Q: One residue on this target stands out: a glutamate on a helix, with arginines close by, facing the spot where a small helical binder is modelled to dock. The protein is the transcriptional regulator MraZ from Alphaproteobacteria, and the binder is a minibinder of 79 residues. Here are the two starting sequences.
Target, MraZ: MRLVEAGARRSGGCGMRRGAGARFFGSYTNKIDAKGRLATPAAFRRVLDLASENVIYCLPSTEEPCLECGGADYIDYLLSMIEDLDPYSEKRIALERAMATQMTPVTTDTEGRINLPENLRKHAQLNGQALFAGHIRNFQIWNPDLFEAPLDEAKKIANEAKRSLRNPKETGGAE
Starting binder: MPRRRLTPEERRLRRFVRRFFLRLFAVAHAGKQSGEDVAPELRALVAAAFAKRGDRPAARRALSTVTRIFTIAYGIDLQ

Co-folded model of the target and the binder:
């Protein structure tokens, strides 16, 4: 059993969804064993289990040193996003190529572990530990040393806005 | 920015399109692993999908979106 330090903070609840699909919240850090396997967080596994899914589709992010991962609802989301993009845009073509050639199906075992191929581990610069970050319809896998929590960034922005407040668009933002 | 609720027909199409994508993906992935030319299998899957659900413009557009993903990625004429 490889339990290191789980980010036990739960920020969202599981609930019935009407067309919204899978919901991944919170962040959790787990160790990677010598064979490259790591446990999926129990909270994320519950979301995937409700959808009867034992395959996670992992896509290396083009903008950040992380993996973008999800189940069937994530595939639906990506296809919808592609359909909404301009057919000739570089962004759409890049995403189409990434889905067809870079996305990797990763099967969870009976204990909820996944085995990330070496190319994905190298892309996210994983070394001994991986941080799972919920992103609502999908989740990300990060090297914990490279992850900056969204709450910290939101606090920084809100503090700067308080000093320069002249715009009625501010509303009770994050703390 | 509320997203409107899908009708039962729209949900069925979305699931069909997802399964279509995943079938193409599985064939293409296996072909990459084996080195075998899988263009005939991909073409057969595309033809079957259009025969089954390609009768309406929205469905045809969704199937074409998926087909294009593999056309662009592998440089194969799939239609």
């Amino acid at each position: 059993m490889r339990l290191v330090e789980a980010g036990a903070r739960r920020s969202g609840g599981c609930g019935m969804r009407r067309g919204a699909g899978a919901r991944f919240f919170g962040s959790y850090t787990n160790k990677i064993d010598a064979k490259g396997r790591l446990a999926t967080p129990a909270a994320f596994r519950r979301v995937l289990d409700l959808a009867s899914e034992n395959v996670i589709y992992c896509l290396p992010s083009t903008e950040e040193p992380c993996l973008e991962c999800g189940g069937a609802d994530y595939i639906d989301y990506l296809l919808s996003m592609i359909e909404d993009l301009d057919p000739y845009s570089e962004k759409r073509i890049a995403l189409e190529r990434a889905m067809a050639t870079q996305m990797t199906p990763v099967t969870t075992d009976t204990e909820g572990r996944i085995n990330l191929p070496e190319n994905l581990r190298k892309h996210a610069q994983l070394n001994g530990q991986a941080l799972f970050a919920g992103h609502i319809r999908n989740f990300q896998i990060w090297n914990p040393d490279l992850f900056e929590a969204p709450l910290d960034e939101a606090k920084k922005i809100a503090n700067e806005a308080k000093r320069s407040l002249r715009n009625p668009k501010e509303t009770g933002g994050a703390e | 920015m509320p997203r409107r609720r899908l009708t039962p027909e729209e949900r069925r199409l979305r699931r069909f399109v997802r399964r279509f994508f995943l079938r193409l993906f599985a064939v293409a992935h296996a072909g990459k692993q084996s080195g075998e030319d899988v263009a005939p299998e991909l073409r057969a899957l595309v033809a079957a999908a259009f025969a089954k659900r390609g009768d309406r413009p929205a469905a045809r557009r969704a199937l074409s979106t998926v087909t294009r993903i593999f056309t662009i990625a592998y440089g194969i004429d799939l239609q």
What does that glutamate meet, and how far can the answers be trusted?

A: It is the target's Glu96, and in the starting model the binder's Arg68, on helix 3, forms a salt bridge with it. Around it, binder helices 1 and 3 lie against a mostly greasy surface that includes the target's Ile75, Leu79, Ile82, Met99, Ala100 and Met103, with acidic Asp76 and Glu83 nearby. Every structure and outcome discussed here is computed, not measured, so whether any of these designs really binds is unknown. Each mutant is compared with the template, meaning the best design so far.

Q: Start with that arginine, then. Does Arg68Ala favour binding or disfavour it?

A: Disfavours it, by a large predicted margin. In the template, binder Arg68 packs against the target's Pro87 and Glu96, pairs with Glu96 in a salt bridge, and hydrogen-bonds through its side chain to the backbone of Pro87, all despite the like charge of Arg92 nearby. Ala68 keeps no steady contact with the target. Elsewhere, binder Arg18 gains a salt bridge with Asp73 and Leu22 gains packing on Ile75, but these don't make up the difference. The likely reason is that alanine is too small and has no charge to offer Glu96. The template stays as it is.

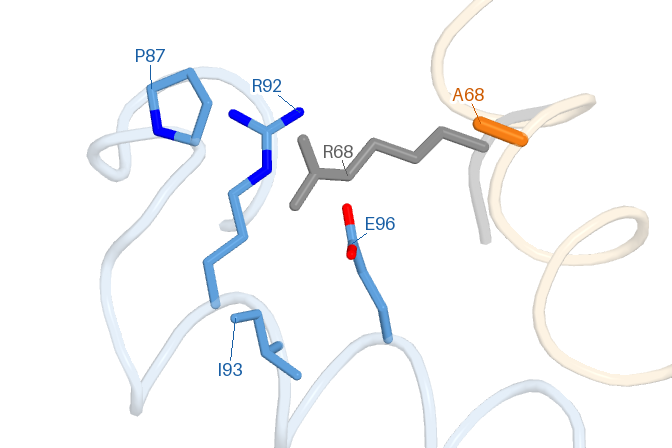
Arg68Ala in close-up, with the old side chain in gray, the new one in orange and the target's Pro87, Arg92, Ile93 and Glu96 in blue. Dashes in these pictures mark polar contacts in a single prediction; a bond that most other predictions lack is treated as absent in the text.

Q: Now three changes together: Arg18His and Phe21Glu on helix 1, and Arg68Lys on helix 3. If they were made, would binding to the target suffer?

A: Yes, the prediction is that binding would suffer badly. In the template, Arg18 packs on the target's Ala72, Ile75 and Asp76 and forms a salt bridge with Asp76, while Phe21 sits among Ile75, Leu79, Met99 and Met103. The mutant has no reliable modelled placement, so its new contacts can't be read. A negative glutamate in Phe21's greasy surroundings is a plausible problem, but the three changes came together and the blame can't be divided. In particular, this doesn't show that lysine alone fails at position 68. The template is kept.

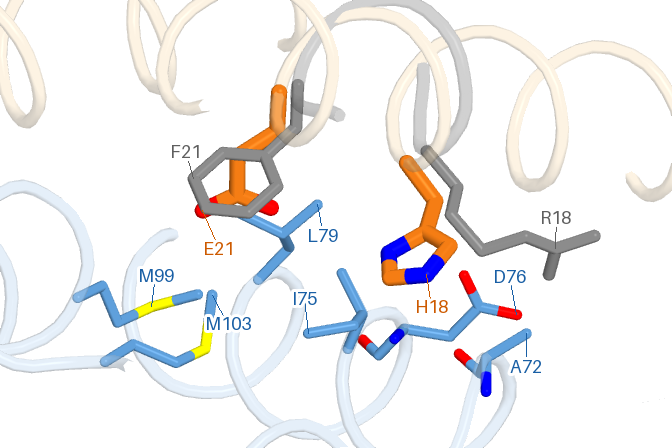
Arg18His and Phe21Glu, with the mutant laid onto the earlier design's pose, near the target's Ala72, Ile75, Asp76, Leu79, Met99 and Met103.

Q: Next, Arg3Gln in the loop before helix 1, Val17Tyr on helix 1 and Ile69Val on helix 3. Is this an upgrade?

A: No, a downgrade, and a large one by prediction. Arg3 hydrogen-bonds to the target's Ser80, Val17 only brushes Leu79, and Ile69 packs on Ile82, Glu96 and Ala100. The model can't place this mutant with confidence, so what replaces those contacts is unknown. Valine is a little smaller than isoleucine and tyrosine much bulkier than valine, so either could upset the fit, but nothing here separates them. The template is unchanged.

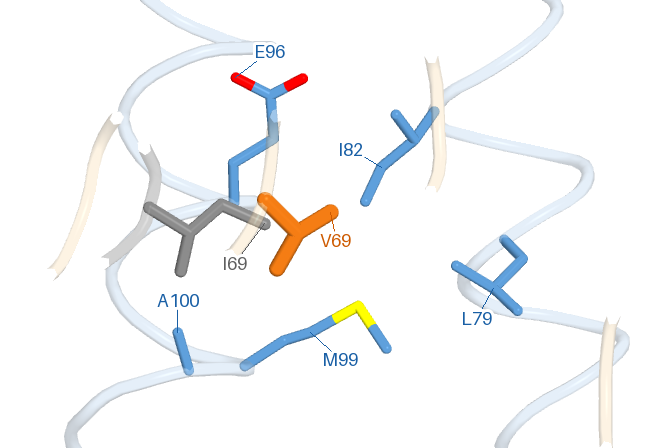
Ile69Val beside the target's Leu79, Ile82, Glu96, Met99 and Ala100.

Q: If it isn't too much trouble, could you let me know whether Arg14Glu, Leu22Val and Phe25Tyr, all on helix 1, are likely to hurt the interaction with the target?

A: Yes, together they likely hurt it, and severely. Arg14 packs on the target's Asp76 and forms a salt bridge with it, Leu22 packs on Tyr57, and Phe25 packs on Met103 and Pro105. No trustworthy pose comes out for the mutant. Glu14 would bring a negative charge to a spot where the target is already negative, which probably doesn't help, though the share of each change remains open. The template carries on.

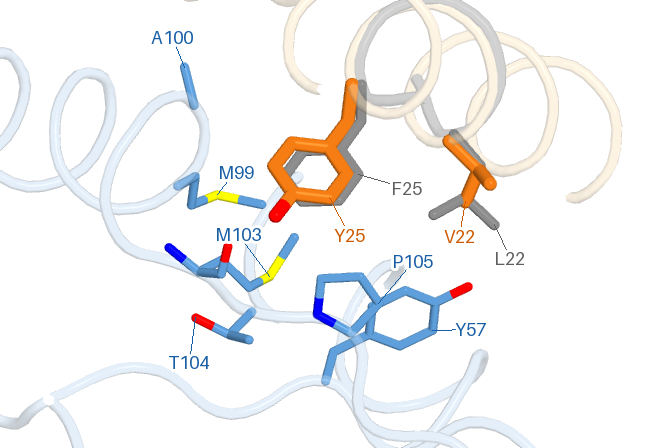
Leu22Val and Phe25Tyr, with the mutant laid onto the earlier design's pose, near the target's Tyr57, Met99, Ala100, Met103, Thr104 and Pro105.

Q: Back to helix 3, with Arg68Asp, Ala73Val and Tyr74Trp. Does this trio favour binding or disfavour it?

A: Disfavours it, again by a wide predicted margin. Arg68 has the contacts with Pro87 and Glu96 already described. Ala73 merely skims Arg97, Ala100 and Thr101, and Tyr74 packs on Ala100 and Thr101 while its side chain hydrogen-bonds to the backbone of Ala100. The mutant's placement is too uncertain to list new contacts. Asp68 would set one negative charge near another, Glu96, which may well contribute, but the other two changes can't be cleared. The template remains.

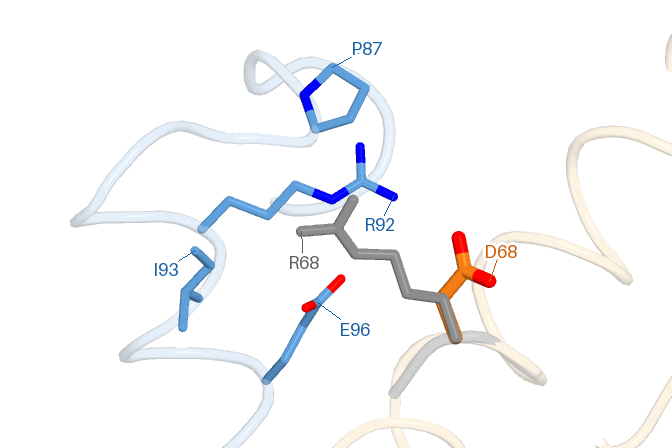
Arg68Asp near the target's Pro87, Arg92, Ile93 and Glu96.

Q: Consider the loop at the start of the binder. If Arg3Glu were made by itself, would binding to the target suffer?

A: No, it is predicted to hold steady. Arg3 hydrogen-bonds to the target's Ser80. Glu3 gives that up and instead packs on Arg137 and forms a salt bridge with it. One polar contact is traded for another, with opposite charges now paired, which may be why the result is so even. With no gain to show, the mutant isn't adopted.

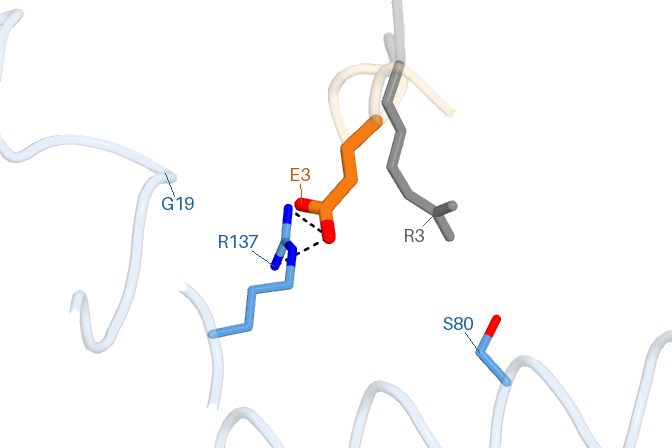
Arg3Glu near the target's Gly19, Ser80 and Arg137.

Q: Three more at once: Phe25Trp on helix 1, with Arg61Gln and Phe70Arg on helix 3. Is this an upgrade?

A: No, it is predicted to be a steep downgrade. Phe25 packs on the target's Met103 and Pro105, Arg61 forms a salt bridge with Glu83, and Phe70 packs on Ala100. The mutant can't be docked convincingly, so its own contacts are unknown. Gln61 has no charge with which to keep the salt bridge, and Arg70 puts a charge where an aromatic ring packed. Either may matter, and so may the larger ring at position 25. The template stands.

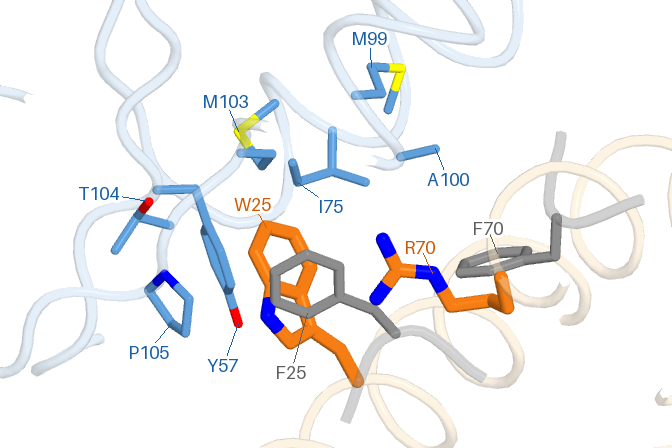
Phe25Trp and Phe70Arg near the target's Tyr57, Ile75, Met99, Ala100, Met103, Thr104 and Pro105.

Q: If it isn't too much trouble, could you let me know whether Ile69Lys alone, in the middle of helix 3, is likely to hurt the interaction with the target?

A: Yes, it likely hurts it a great deal. Ile69 packs on the target's Ile82, Glu96 and Ala100. With Lys69 the model finds no dependable pose. Being the only change, it takes the blame: a charged side chain probably suits this largely greasy pocket poorly, even with Glu96 at its edge. The template is retained.

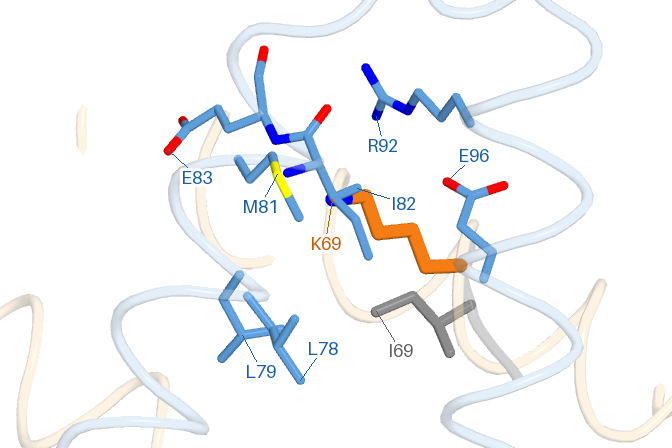
Ile69Lys, with the mutant laid onto the earlier design's pose, near the target's Leu79, Ile82, Glu83, Arg92 and Glu96.

Q: Perhaps position 68 only needs bulk. Does Arg68Leu favour binding or disfavour it?

A: Disfavours it, and the predicted loss is large. Leu68 is far bigger than alanine, yet the mutant still lacks a believable placement. Leucine has no charge for Glu96 and no polar group for the backbone of Pro87. Alongside the alanine result, this suggests that the arginine's polar, charged end matters here, not just its size. Arg68 stays in the template.

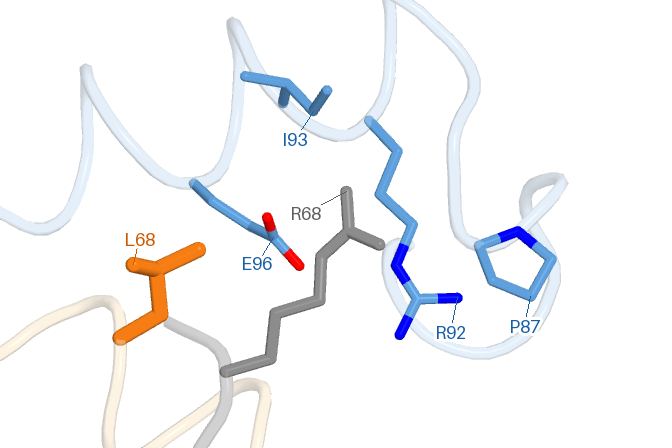
Arg68Leu near the target's Pro87, Arg92, Ile93 and Glu96.

Q: Near the end of helix 3, if Tyr74Leu were made, would binding to the target suffer?

A: No, binding is predicted to improve, and clearly. The contacts don't explain why. Tyr74 packs on the target's Ala100 and Thr101 and hydrogen-bonds to the backbone of Ala100, whereas Leu74 holds no steady contact with the target at all. What the result does suggest is that the tyrosine's contacts are dispensable. Tyr74Leu is carried forward, and the mutant becomes the new template.

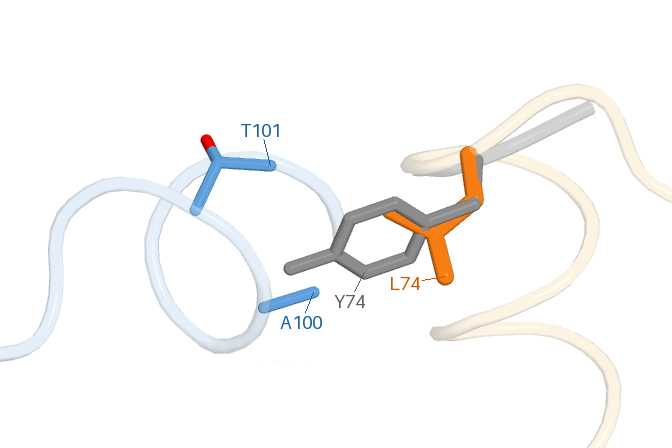
Tyr74Leu near the target's Ala100 and Thr101.

Q: With Leu74 in place, return to the helix 3 isoleucine. Is Ile69Gln an upgrade?

A: No, a downgrade, and a heavy one in the prediction. In this template Ile69 packs on the target's Ile82 and Glu96. Gln69 leaves the model without a confident arrangement. Glutamine is uncharged, so charge alone can't be what rules out replacements here. Its polarity is the likelier fault, which fits the lysine result too. Ile69 is kept.

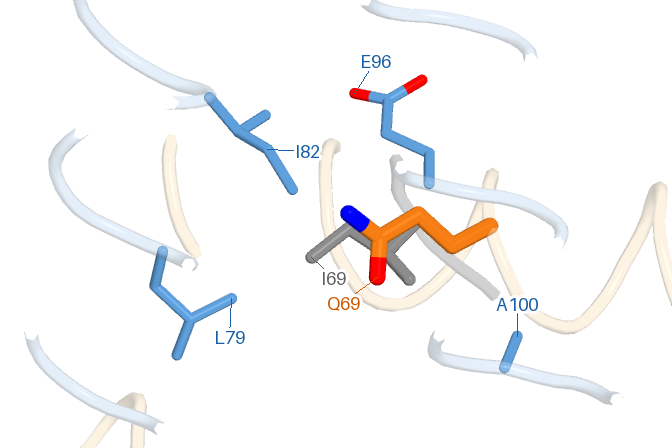
Ile69Gln near the target's Leu79, Ile82, Glu96 and Ala100.

Q: If it isn't too much trouble, could you let me know whether Phe25Leu and Lys32Glu on helix 1, with Phe50Tyr on helix 2, are likely to hurt the interaction with the target?

A: Yes, they likely hurt it badly as a set. The binder shifts in its modelled pose. Phe25 packs on the target's Tyr57, Met103 and Pro105, while Leu25 packs on Ala100 and Pro105. Lys32 hydrogen-bonds to the backbone of Thr101, and Glu32 has no steady contact. Position 50 has none before or after. Ile69 picks up Ala100, but His29 loses Pro105 and Ile72 loses Arg97. The lost lysine hydrogen bond may play a part, though no single change can be held responsible. The template doesn't move.

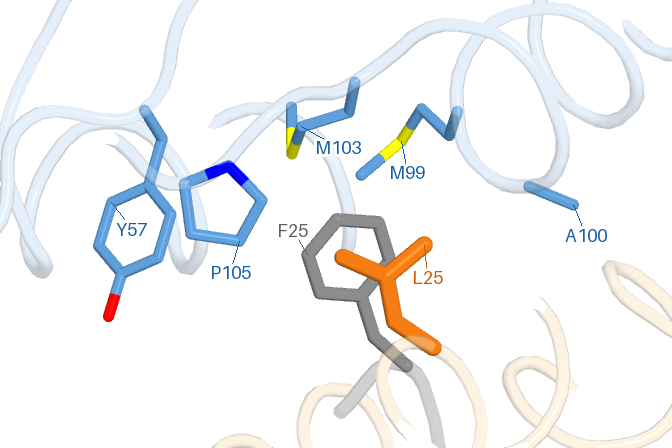
Phe25Leu near the target's Tyr57, Met99, Ala100, Met103 and Pro105.

Q: Back in the opening loop, does Arg4Glu favour binding or disfavour it?

A: Neither, it seems: the prediction is about level. Arg4 makes no steady contact with the target, and neither does Glu4. Even a full reversal of charge probably counts for little where the side chain isn't engaged. The mutant is set aside and the template continues.

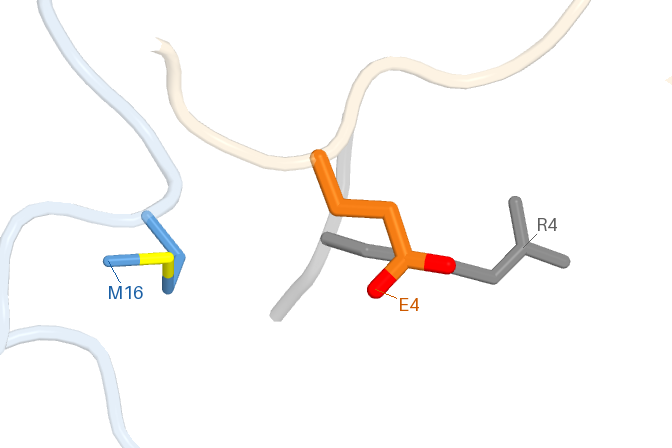
Arg4Glu near the target's Met16, with the old binder laid onto the new pose.

Q: Position 21 lies in the greasy part of the site. If Phe21Tyr were made, would binding to the target suffer?

A: No, binding is predicted to improve plainly. Tyr21 still packs on the target's Ile75, Leu79 and Met99, loses Met103, and adds a side-chain hydrogen bond to the backbone of Met99. Around it, Phe25 gains Ala100 but loses Tyr57, Thr65 gains Ile82, and Ile69 gains Met99. His29 loses Pro105, and Lys32 loses its hydrogen bond to Thr101. A likely reason for the gain is that tyrosine keeps the aromatic ring and adds a polar group that finds a partner. Phe21Tyr joins Tyr74Leu in the new template.

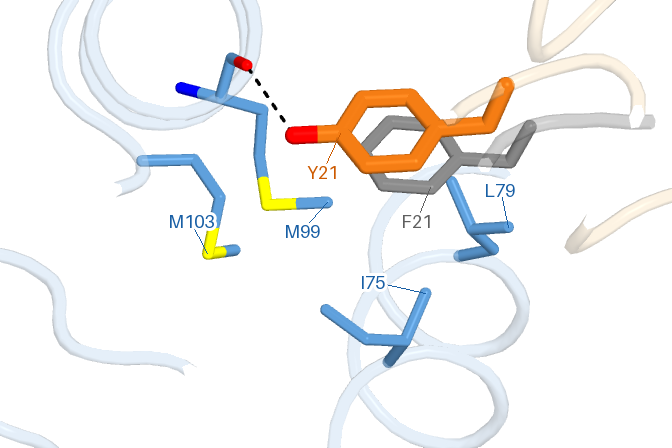
Phe21Tyr near the target's Ile75, Leu79, Met99 and Met103.

Q: Another phenylalanine, this time on helix 3. Is Phe70Ile an upgrade?

A: No, a downgrade, with a large predicted loss. Phe70 packs on the target's Ala100, and Ile70 has no steady contact. Ile72 and Ala73 move onto Ala100, but Phe25 loses it, Thr65 loses Glu83, and Arg68 loses its packing on Pro87. Isoleucine is greasy too, so the missing ring and smaller size are the likelier trouble. Phe70 stays.

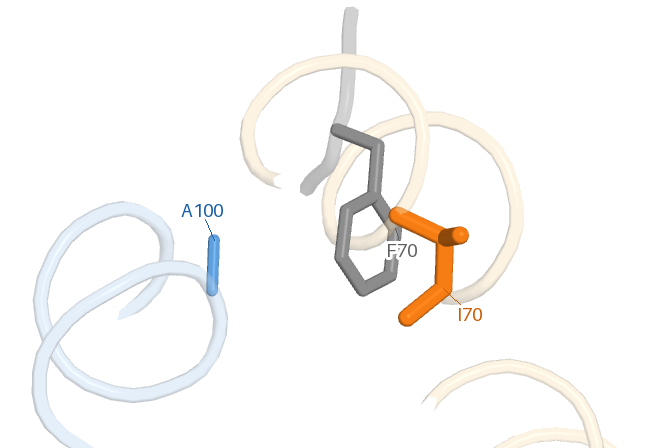
Phe70Ile near the target's Ala100.

Q: If it isn't too much trouble, could you let me know whether Phe25Leu, now combined with Arg61Leu and Ala73Gly on helix 3, is likely to hurt the interaction with the target?

A: No, the set should actually help, by a clear predicted step. Phe25 packs on the target's Ala100, Thr101 and Met103 in this template, and Leu25 packs on Met103 and Pro105. Arg61 has a salt bridge with Glu83, which Leu61 replaces with simple packing on the same residue. Gly73, like Ala73, only grazes the target. Ile72 gains packing on Glu96. These modest swaps don't really account for the gain, and it can't be assigned to one change. Still, Leu25 is evidently tolerable in the right company. All three changes enter the template.

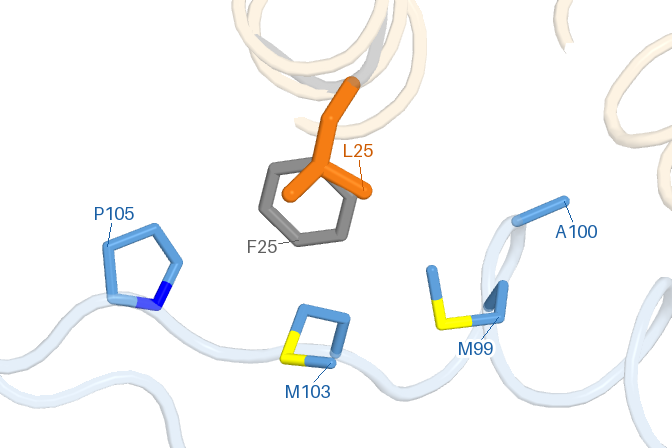
Phe25Leu near the target's Met99, Ala100, Met103 and Pro105, with the old binder laid onto the new pose.

Q: One turn of helix 3 along from Leu61 is a small residue. Does Thr65Tyr favour binding or disfavour it?

A: Disfavours it, and strongly, according to the prediction. Thr65 packs on the target's Ile82 and Glu83. Tyr65 leaves both, packing on Glu96 and hydrogen-bonding to it, and the whole pose shifts. Arg14 gains a hydrogen bond to Ser80, Arg18 a salt bridge with Asp73, and Leu25 packing on Tyr57. In return, Tyr21 loses Leu79 and Met103, and Leu61 loses Glu83. Tyrosine is probably too bulky for a place that fits threonine. The change is dropped.

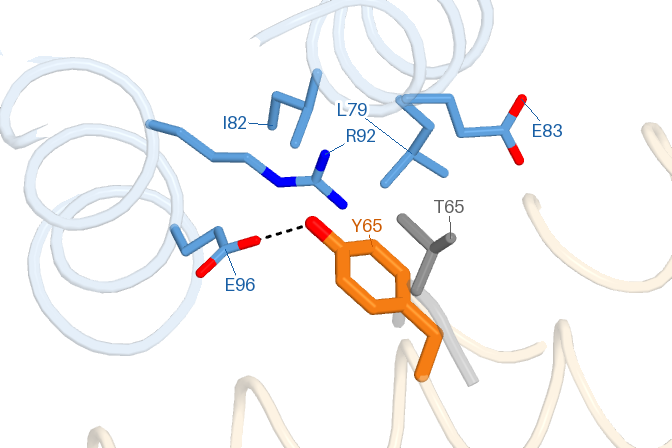
Thr65Tyr near the target's Leu79, Ile82, Glu83, Arg92 and Glu96.

Q: Which design is the best overall, then?

A: The one carrying Phe21Tyr, Phe25Leu, Arg61Leu, Ala73Gly and Tyr74Leu. It is predicted to be far better than the starting design, with a confidently modelled interface.
Final binder: MPRRRLTPEERRLRRFVRRFYLRLLAVAHAGKQSGEDVAPELRALVAAAFAKRGDRPAARLALSTVTRIFTIGLGIDLQ

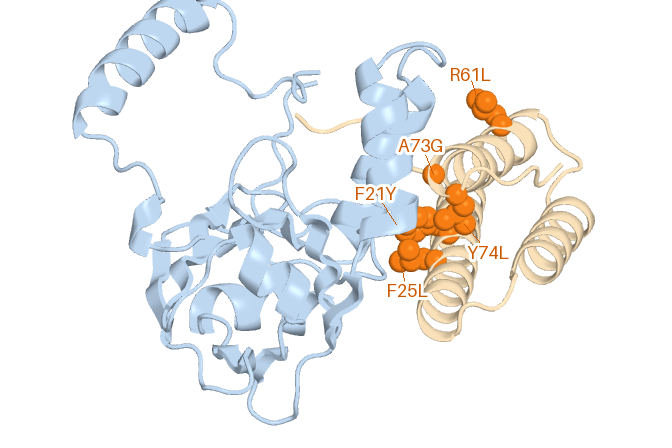
The whole final complex, with the target in pale blue, the binder in pale orange and the side chains that differ from the start as orange spheres.

Q: What does this target want from a binder?

A: The predictions favor a long, positively charged side chain at position 68, facing Glu96 and the backbone of Pro87. Alanine and leucine each fail there alone. Aspartate and lysine fail only in company, so lysine by itself is untested. Next to it, position 69 wants a greasy side chain against Ile82, Glu96, Met99 and Ala100: lysine and glutamine both fail alone, while valine's part in its losing trio is unclear. Position 70 favors phenylalanine on Ala100, since isoleucine alone is costly.

On helix 1, position 21 does best with an aromatic ring that also carries a polar group, as tyrosine packs among Ile75, Leu79 and Met99 and bonds to the backbone of Met99. Arg18, and to a lesser degree Arg14, suit acidic Asp76, though both were changed only within losing groups. Position 25 should stay greasy, but leucine appears in one losing set and one winning set, so its own effect is unsettled.

Position 65 calls for something small; tyrosine there disturbs the whole pose. Position 61 can evidently do without its salt bridge to Glu83, at least alongside the changes that came with it. Position 74 is better as leucine than tyrosine, for reasons the contacts don't reveal. The opening loop, at positions 3 and 4, tolerates a reversal of charge and offers little to gain. Above all, avoid trading away the arginine at 68 or putting polar groups at 69, and don't judge a change by its contact count alone.